Biochemist: The target here is a HicA family toxin from a bacterial type II toxin-antitoxin system. The binder, an 89-residue minibinder, covers a continuous patch made of one face of a helix, the edge of neighbouring strands, and two loops. The patch is mostly polar, rich in histidine, threonine and arginine, with a small greasy spot of leucines in one loop. These are the two chains.

Target: MPKAVEMWLWLEFLKAQGLVYIRTHASHDIYDRPDNSLLRNITVRPNKDDEVPMTHMKTSLQTLGLQMKDFTEWQKQRGKGNKKKKVVQPEKKATDSE
Starting binder: QLSREAARFIRLVTRAGYKGEPDYYNYAYDSEEAFVASVVRKVVARVRASPTFRRKFLRLRRRLRRMARRGRSAAELYDLLIRGLQRMQ

The two are predicted to dock like this:
């Protein structure tokens, strides 16, 4: 059931973890915490529609001290936040868990 | 001196166990040596700046040495080092 994760969504997750852009090198964007505390920098491909390799996601999560479930839980909560932004969506979002 | 011992330990474990994700970590660093140097610098700075981090690092090092004596692979020790260091913040 897990869908492929595109680079734009992955980048949104990285930013939610407090990462900031440091520089671009060899056509990849490099991310770290503001205080340079990540032991390994995290790279992001420039094409936001590319799929993120599962190996890359797992290694980056390891660097952050996280697991895949932390990403999937964040993604689930992100969907709820988008709804609360009152985007015009007249449909069948029966997810009104009140 | 403790900073030098920490640097030597980090360098040893990282070089012995880091097989690399050459595809994407190479894009962040010019070489494996640059990556290792970066890790060492970050850890040494925190050991110097934080007595709490220093104590946790010494415990982590002791644990890793014990695991090495019990036959854990270089790759396992590297992985545990990285995870341990990230948790100490």
């Amino acid at each position: 059931m897990p869908k492929a994760v595109e680079m734009w969504l992955w980048l949104e997750f990285l930013k939610a973890q407090g990462l900031v852009y440091i520089r671009t090198h060899a056509s990849h964007d490099i991310y770290d915490r503001p205080d340079n505390s990540l032991l390994r920098n995290i790279t992001v491909r420039p094409n936001k529609d590319d799929e993120v390799p599962m190996t890359h996601m797992k290694t980056s999560l390891q660097t952050l001290g996280l697991q895949m479930k932390d990403f999937t839980e964040w993604q689930k909560q992100r969907g709820k936040g988008n709804k609360k932004k009152k985007v015009v969506q007249p449909e069948k979002k029966a997810t009104d868990s009140e | 001196q403790l900073s030098r011992e920490a640097a030597r330990f980090i360098r040893l474990v990282t070089r012995a166990g880091y097989k690399g994700e050459p595809d994407y970590y190479n894009y962040a660093y010019d070489s494996e040596e640059a990556f290792v140097a970066s890790v060492v610098r970050k850890v040494v700075a925190r050991v110097r700046a934080s007595p709490t981090f220093r104590r946790k690092f010494l415990r982590l090092r002791r644990r890793l040495r014990r695991m090495a004596r019990r036959g854990r692979s270089a790759a396992e020790l590297y992985d545990l080092l990285i995870r341990g260091l990230q948790r100490m913040q």

Structural biologist: Everything we discuss, from the shapes of the complexes to the order in which the variants rank, is a computed prediction and not a laboratory result. In the starting model, binder helix 2 lies over the target's His56, Thr59 and strand residues such as His28. Helices 3 and 5 close around the loop holding Leu38, Leu39 and Arg40.

Biochemist: Begin at the far end of helix 5. Arg83 of the binder makes only marginal contact with the target's Gln62. What does p.Arg83Tyr do?

Structural biologist: It ranks better than the starting design, so Tyr83 joins the parent sequence. The new side chain lies against Gln62, Gly65, Leu66 and Gln67 of the target, where the arginine had almost nothing. A broad aromatic ring probably suits this mixed, largely uncharged surface better than a charged chain does. The gain comes even though binder Lys42 loses its salt bridge with target Asp32.

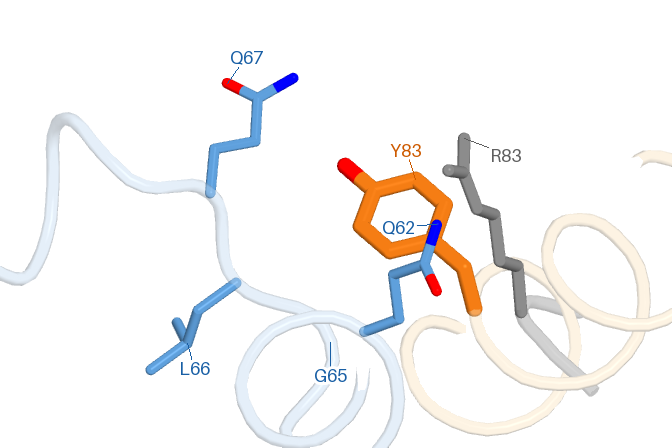
Close-up of p.Arg83Tyr, with the old side chain in gray, the new one in orange, and the target's Gln62, Gly65, Leu66 and Gln67 in blue. Only one of the repeated predictions is pictured each time, with dashes for its possible hydrogen bonds; the text follows the consensus of the predictions, so the two can differ.

Biochemist: Now helix 2, where Tyr27 of the binder sits against the target's His28. Suppose the swap is p.Tyr27His, which keeps a ring but makes it smaller and more polar.

Structural biologist: That variant ranks worse, and Tyr27 stays. His27 still touches His28 and even forms a hydrogen bond with it, while binder Tyr24 picks up contact with His56. On contacts alone it looks no poorer, so the list doesn't account for the drop. The smaller ring may simply cover less of the surface.

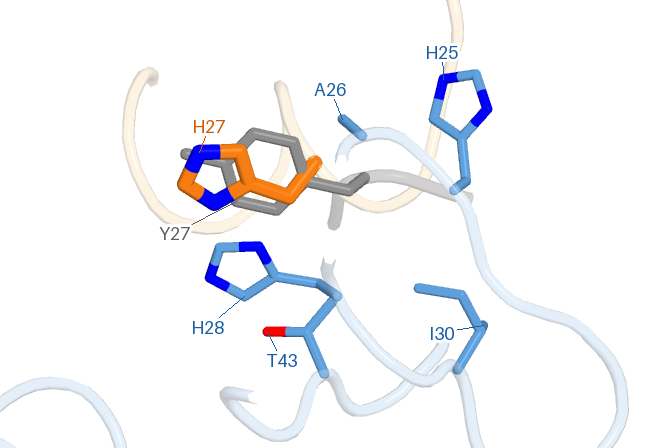
Close-up of p.Tyr27His, with the target's His25, Ala26, His28, Ile30 and Thr43 drawn.

Biochemist: Back to the new tyrosine. p.Tyr83Phe removes only its hydroxyl. Does the ring alone suffice?

Structural biologist: The phenylalanine variant ranks worse than the parent sequence. Phe83 keeps Gln62 and Gly65 of the target but no longer reaches Leu66 or Gln67, and binder Tyr24 loses its contact with Thr59. The hydroxyl may help at this partly polar site, though the model shows no hydrogen bond from it to the target.

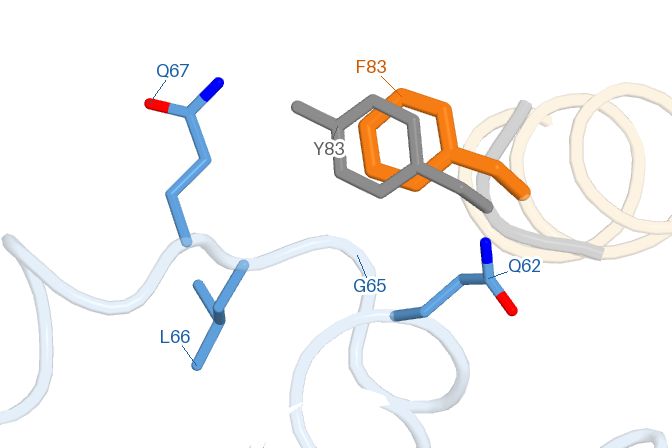
Close-up of p.Tyr83Phe, with the target's Gln62, Gly65, Leu66 and Gln67 drawn.

Biochemist: Lys42, on helix 3, reaches into the leucine loop. Its side chain hydrogen-bonds to the backbone of target Asn36 and Leu38 and lies on Leu39. What happens with p.Lys42Ala?

Structural biologist: It ranks far worse, so the lysine remains. Alanine is too short to make those hydrogen bonds and has little surface to offer Leu39, which is the likely reason. The predicted complex is too uncertain to say what Ala42 touches instead.

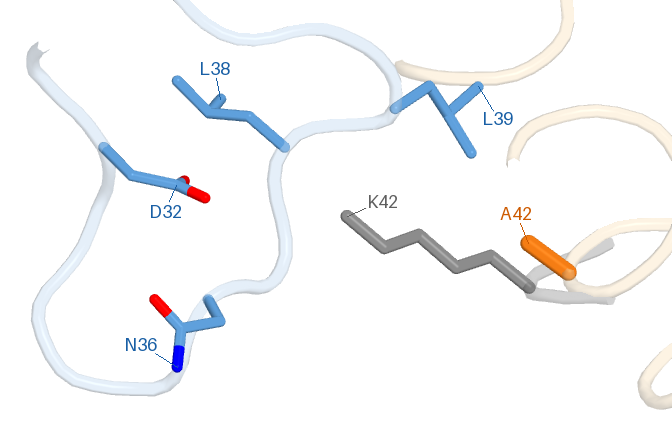
Close-up of p.Lys42Ala, with the target's Asp32, Asn36, Leu38 and Leu39 drawn.

Biochemist: Asp79 on helix 5 rests on the target's Gln62, with Arg40 nearby. The swap p.Asp79Asn trades a negative charge for a neutral amide.

Structural biologist: This one ranks far better, and Asn79 enters the parent sequence beside Tyr83. Asn79 keeps Gln62 and gains a hydrogen bond to Arg40. Elsewhere, the backbone of binder Tyr24 now hydrogen-bonds to Thr43, and its contact shifts from Thr59 to His56. The polar amide seems able to serve both Gln62 and Arg40. Still, charge alone would have favored aspartate next to an arginine, so the contacts explain only part of so large a gain.

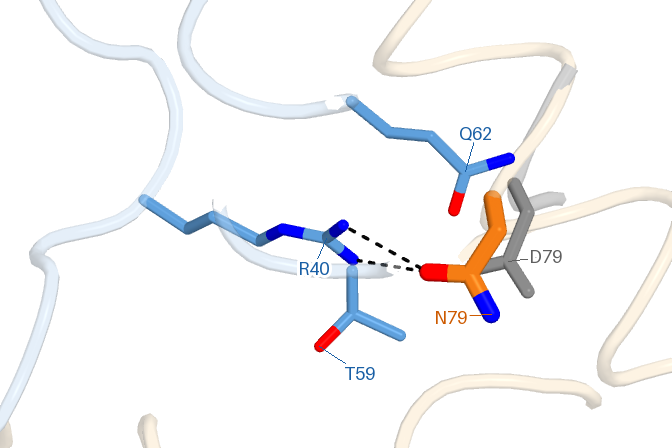
Close-up of p.Asp79Asn, with the target's Arg40, Thr59 and Gln62 drawn.

Biochemist: Next door, Tyr78 both lies on the target's Arg40 and hydrogen-bonds to it. What if p.Tyr78Phe takes away the hydroxyl?

Structural biologist: The variant ranks worse. Phe78 still lies on Arg40, but the hydrogen bond is gone, as expected for a side chain with no polar group. Binder Gln86 also loses its hydrogen bond to the backbone of Thr63. New contacts from Tyr24 to Thr59 and from Arg46 to Leu39 don't make up the difference.

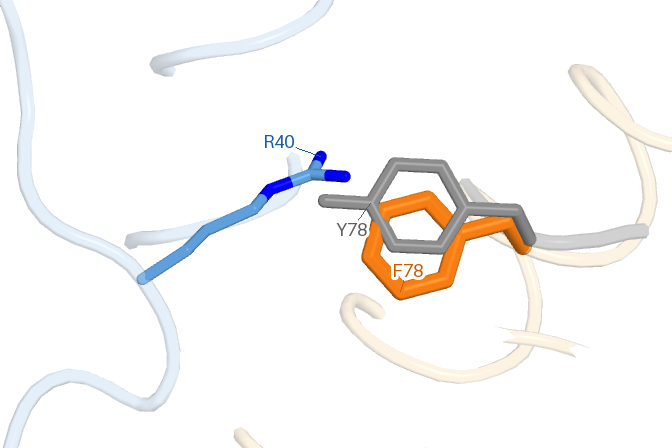
Close-up of p.Tyr78Phe, with the target's Arg40 drawn.

Biochemist: Consider a position off the interface. Ala45 on helix 3 has no lasting contact with the target. Does p.Ala45Glu matter?

Structural biologist: It ranks level with the parent sequence, which is kept as it is. Glu45 finds no lasting contact either, so a larger, charged side chain appears to be tolerated here without adding anything.

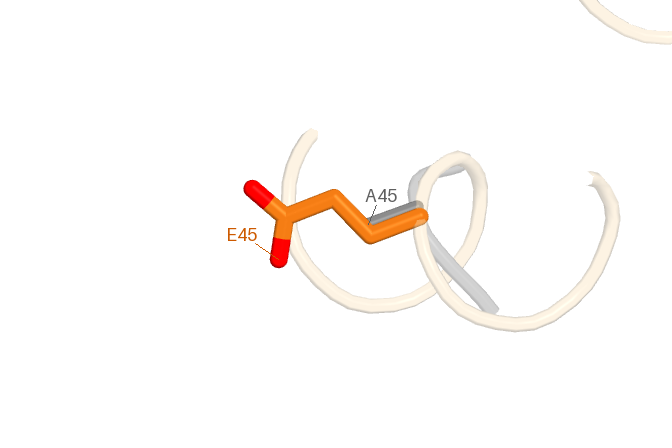
Close-up of p.Ala45Glu; no target residue lies close enough to be drawn.

Biochemist: Return to Tyr27, which in the current parent sequence touches both Ala26 and His28 of the target. How does p.Tyr27Glu fare?

Structural biologist: Far worse. Glu27 holds on to Ala26, and its backbone hydrogen-bonds to His25, but the contact with His28 disappears. Binder Tyr24 loses its backbone hydrogen bond to Thr43, and Tyr25 comes away from Arg40. Glutamate has no aromatic ring to lay on this surface, which probably contributes.

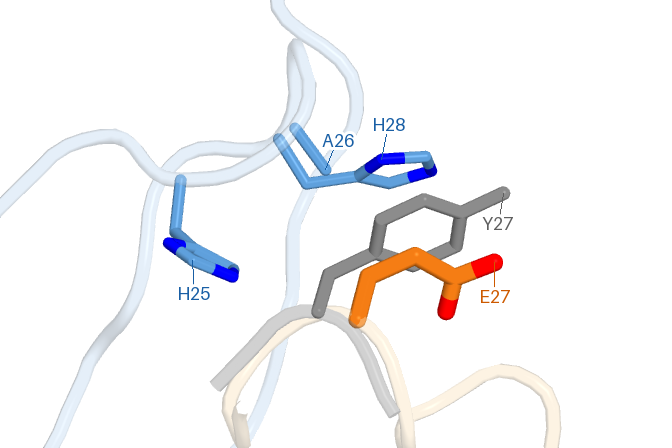
Close-up of p.Tyr27Glu, with the target's His25, Ala26 and His28 drawn.

Biochemist: Thr14, on helix 1, is another residue with no lasting target contact. Is p.Thr14Ala as quiet as the swap at position 45?

Structural biologist: No, it ranks far worse. Ala14 touches nothing on the target, just as Thr14 didn't. Binder Tyr78 loses its hydrogen bond to Arg40, while Asp30 gains one to His25. Those changes are too small to explain the size of the drop. An effect within the binder itself is possible, but the contacts can't show it.

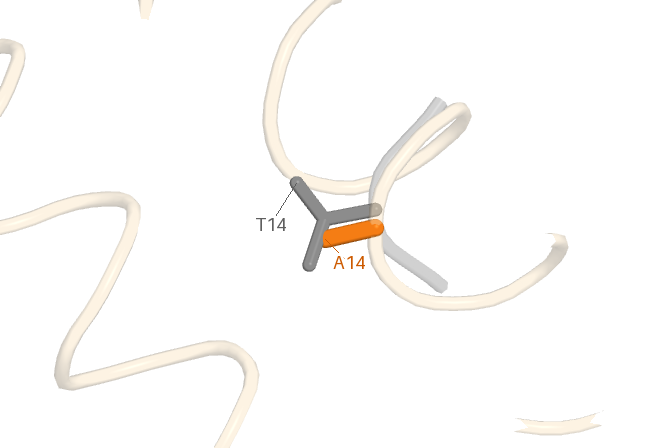
Close-up of p.Thr14Ala; no target residue lies close enough to be drawn.

Biochemist: With Asn79 now in place, does position 83 still need its tyrosine? Take p.Tyr83Arg, which restores the original residue.

Structural biologist: The reversal ranks far worse. Tyr83 covers Gln62, Gly65 and Leu66 of the target, and Arg83 is back to grazing Gln62. The lost aromatic contact is the simplest explanation, and it agrees with the first swap made at this position.

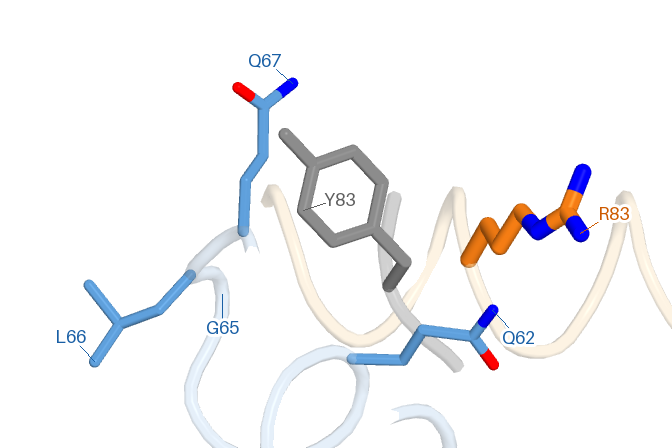
Close-up of p.Tyr83Arg, with the target's Gln62, Gly65, Leu66 and Gln67 drawn.

Biochemist: And p.Tyr83Phe again, this time alongside Asn79?

Structural biologist: It ranks worse here too. This time Phe83 keeps all three contacts, Gln62, Gly65 and Leu66, and binder Arg87 gains a hydrogen bond to the backbone of Gly65. The contact list therefore offers no reason for the drop. What holds in both backgrounds is that losing the hydroxyl is unfavorable.

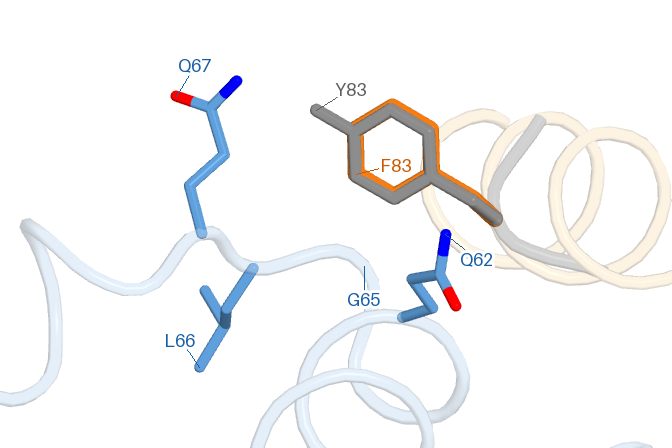
Close-up of p.Tyr83Phe in the parent sequence carrying Asn79, with the target's Gln62, Gly65, Leu66 and Gln67 drawn.

Biochemist: Tyr25 on helix 2 lies on the target's Arg40. What does p.Tyr25Phe change?

Structural biologist: It ranks far worse. Phe25 keeps Arg40 and adds Thr59, so its own contacts don't suffer. The losses are around the leucine loop: binder Val43 and Gln86 both leave Leu39, and Gln86 drops its hydrogen bond to the backbone of Thr63. Several polar contacts appear elsewhere, including a salt bridge from Lys42 to Asp32, yet the ranking still falls. The missing hydroxyl may matter, but how it would cause these shifts isn't clear.

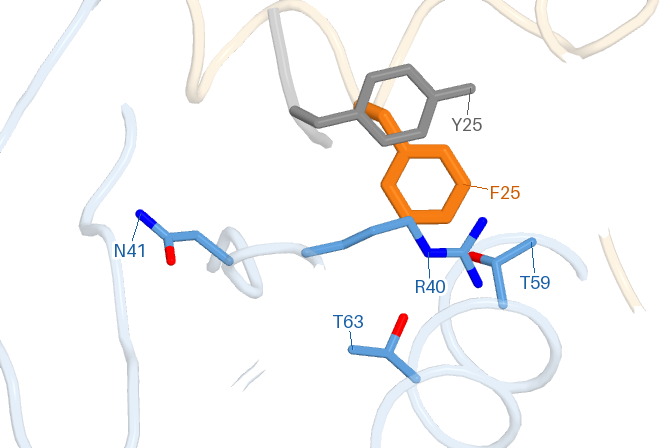
Close-up of p.Tyr25Phe, with the target's Arg40, Asn41, Thr59 and Thr63 drawn.

Biochemist: Ile82 on helix 5 sits against Leu39 and Arg40 of the target. Would the small, polar side chain of p.Ile82Ser do there?

Structural biologist: That variant ranks far worse. Serine has too little greasy surface to replace isoleucine against Leu39, which is the likely cause. The model is too unsure of this complex for Ser82's own contacts to be read.

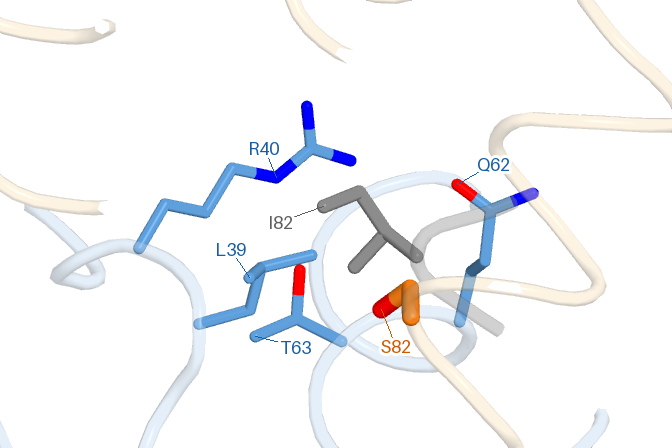
Close-up of p.Ile82Ser, with the target's Leu39, Arg40, Gln62 and Thr63 drawn.

Biochemist: At position 79, asparagine hydrogen-bonds to Arg40 and touches Gln62. How does p.Asn79Tyr, a much larger side chain, compare?

Structural biologist: It ranks far worse. Tyr79 still touches Gln62 but makes no hydrogen bond to Arg40. Around it, binder Tyr78 loses its contact with Arg40 and Val43 its contact with Leu39, while Lys42 gains a salt bridge with Asp32. The bulk of the tyrosine probably disturbs its neighbors.

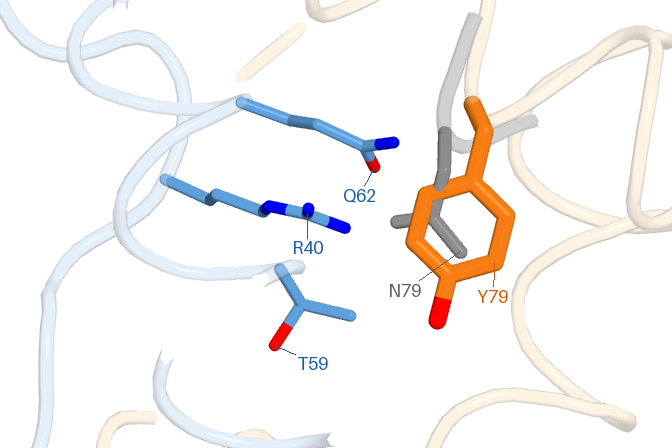
Close-up of p.Asn79Tyr, with the target's Arg40, Thr59 and Gln62 drawn.

Biochemist: Lys42 once more. p.Lys42Ile keeps a sizeable side chain but makes it purely greasy, beside a loop with two leucines.

Structural biologist: It ranks far worse. Ile42 does stay on Leu39, but the hydrogen bonds to the backbone of Asn36 and Leu38 are gone, and binder Val43 loses Leu39. Greasy contact alone doesn't seem to replace the lysine's polar end.

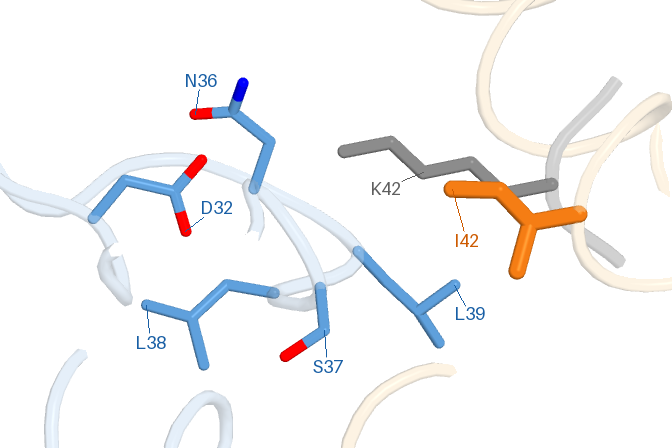
Close-up of p.Lys42Ile, with the target's Asp32, Asn36, Ser37, Leu38 and Leu39 drawn.

Biochemist: And p.Ile82Phe, which keeps position 82 greasy but makes it bigger and aromatic?

Structural biologist: Far worse again. Phe82 still touches Leu39 and Arg40, so the damage shows up around it. Binder Gln86 gives up its hydrogen bond to the backbone of Leu39 and moves onto Leu64 and Gly65. Tyr78 leaves Arg40, and the backbone of Tyr24 loses Thr43. A larger ring may not fit here without pushing its neighbors aside.

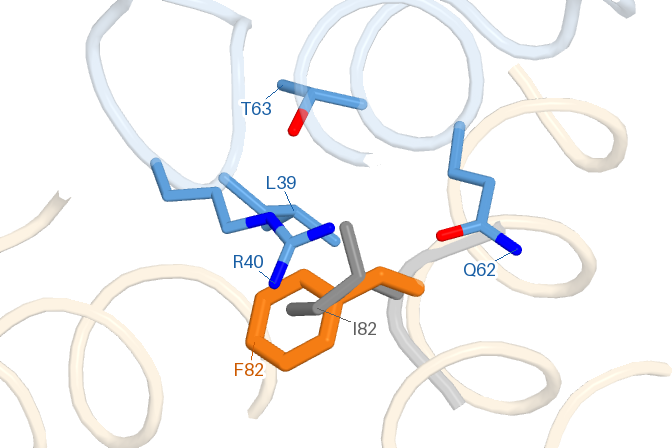
Close-up of p.Ile82Phe, with the target's Leu39, Arg40, Gln62 and Thr63 drawn.

Biochemist: Which sequence does that leave as the overall best?

Structural biologist: The one with two swaps from the start, p.Arg83Tyr and p.Asp79Asn. It ranks far better than the starting design, and its interface is predicted with confidence.

Final binder: QLSREAARFIRLVTRAGYKGEPDYYNYAYDSEEAFVASVVRKVVARVRASPTFRRKFLRLRRRLRRMARRGRSAAELYNLLIYGLQRMQ

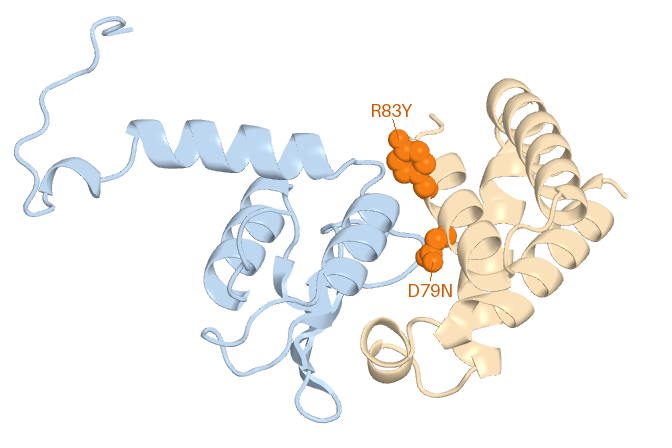
The whole final complex, with the target in pale blue, the binder in pale orange, and the side chains that differ from the start shown as orange spheres.

Biochemist: So what does this target want from a binder?

Structural biologist: The predictions favor three things. Around the leucine loop, they favor a lysine at 42 that can hydrogen-bond to the loop's backbone as well as touch Leu39; neither alanine nor isoleucine replaces it. Beside it, they favor isoleucine at 82, since serine and phenylalanine both rank far worse.

Around Arg40 and Gln62, they favor asparagine at 79 over both aspartate and tyrosine, and tyrosine at 78, whose hydroxyl hydrogen-bonds to Arg40. At 83, tyrosine does better than arginine or phenylalanine against Gln62, Gly65 and Leu66.

On the histidine side, they favor tyrosine at 27 over histidine or glutamate. Tyrosine also beats phenylalanine at 25, though the contacts don't say why.

Biochemist: And what is best avoided?

Structural biologist: Trimming hydroxyls from these tyrosines, since each such swap tried ranks worse, even where no hydrogen bond is seen to be lost. Adding bulk at 79 or 82 also looks costly. Nor does distance from the target make a residue free to change: position 45 accepts glutamate, but threonine at 14 is best left alone, for reasons the model doesn't reveal.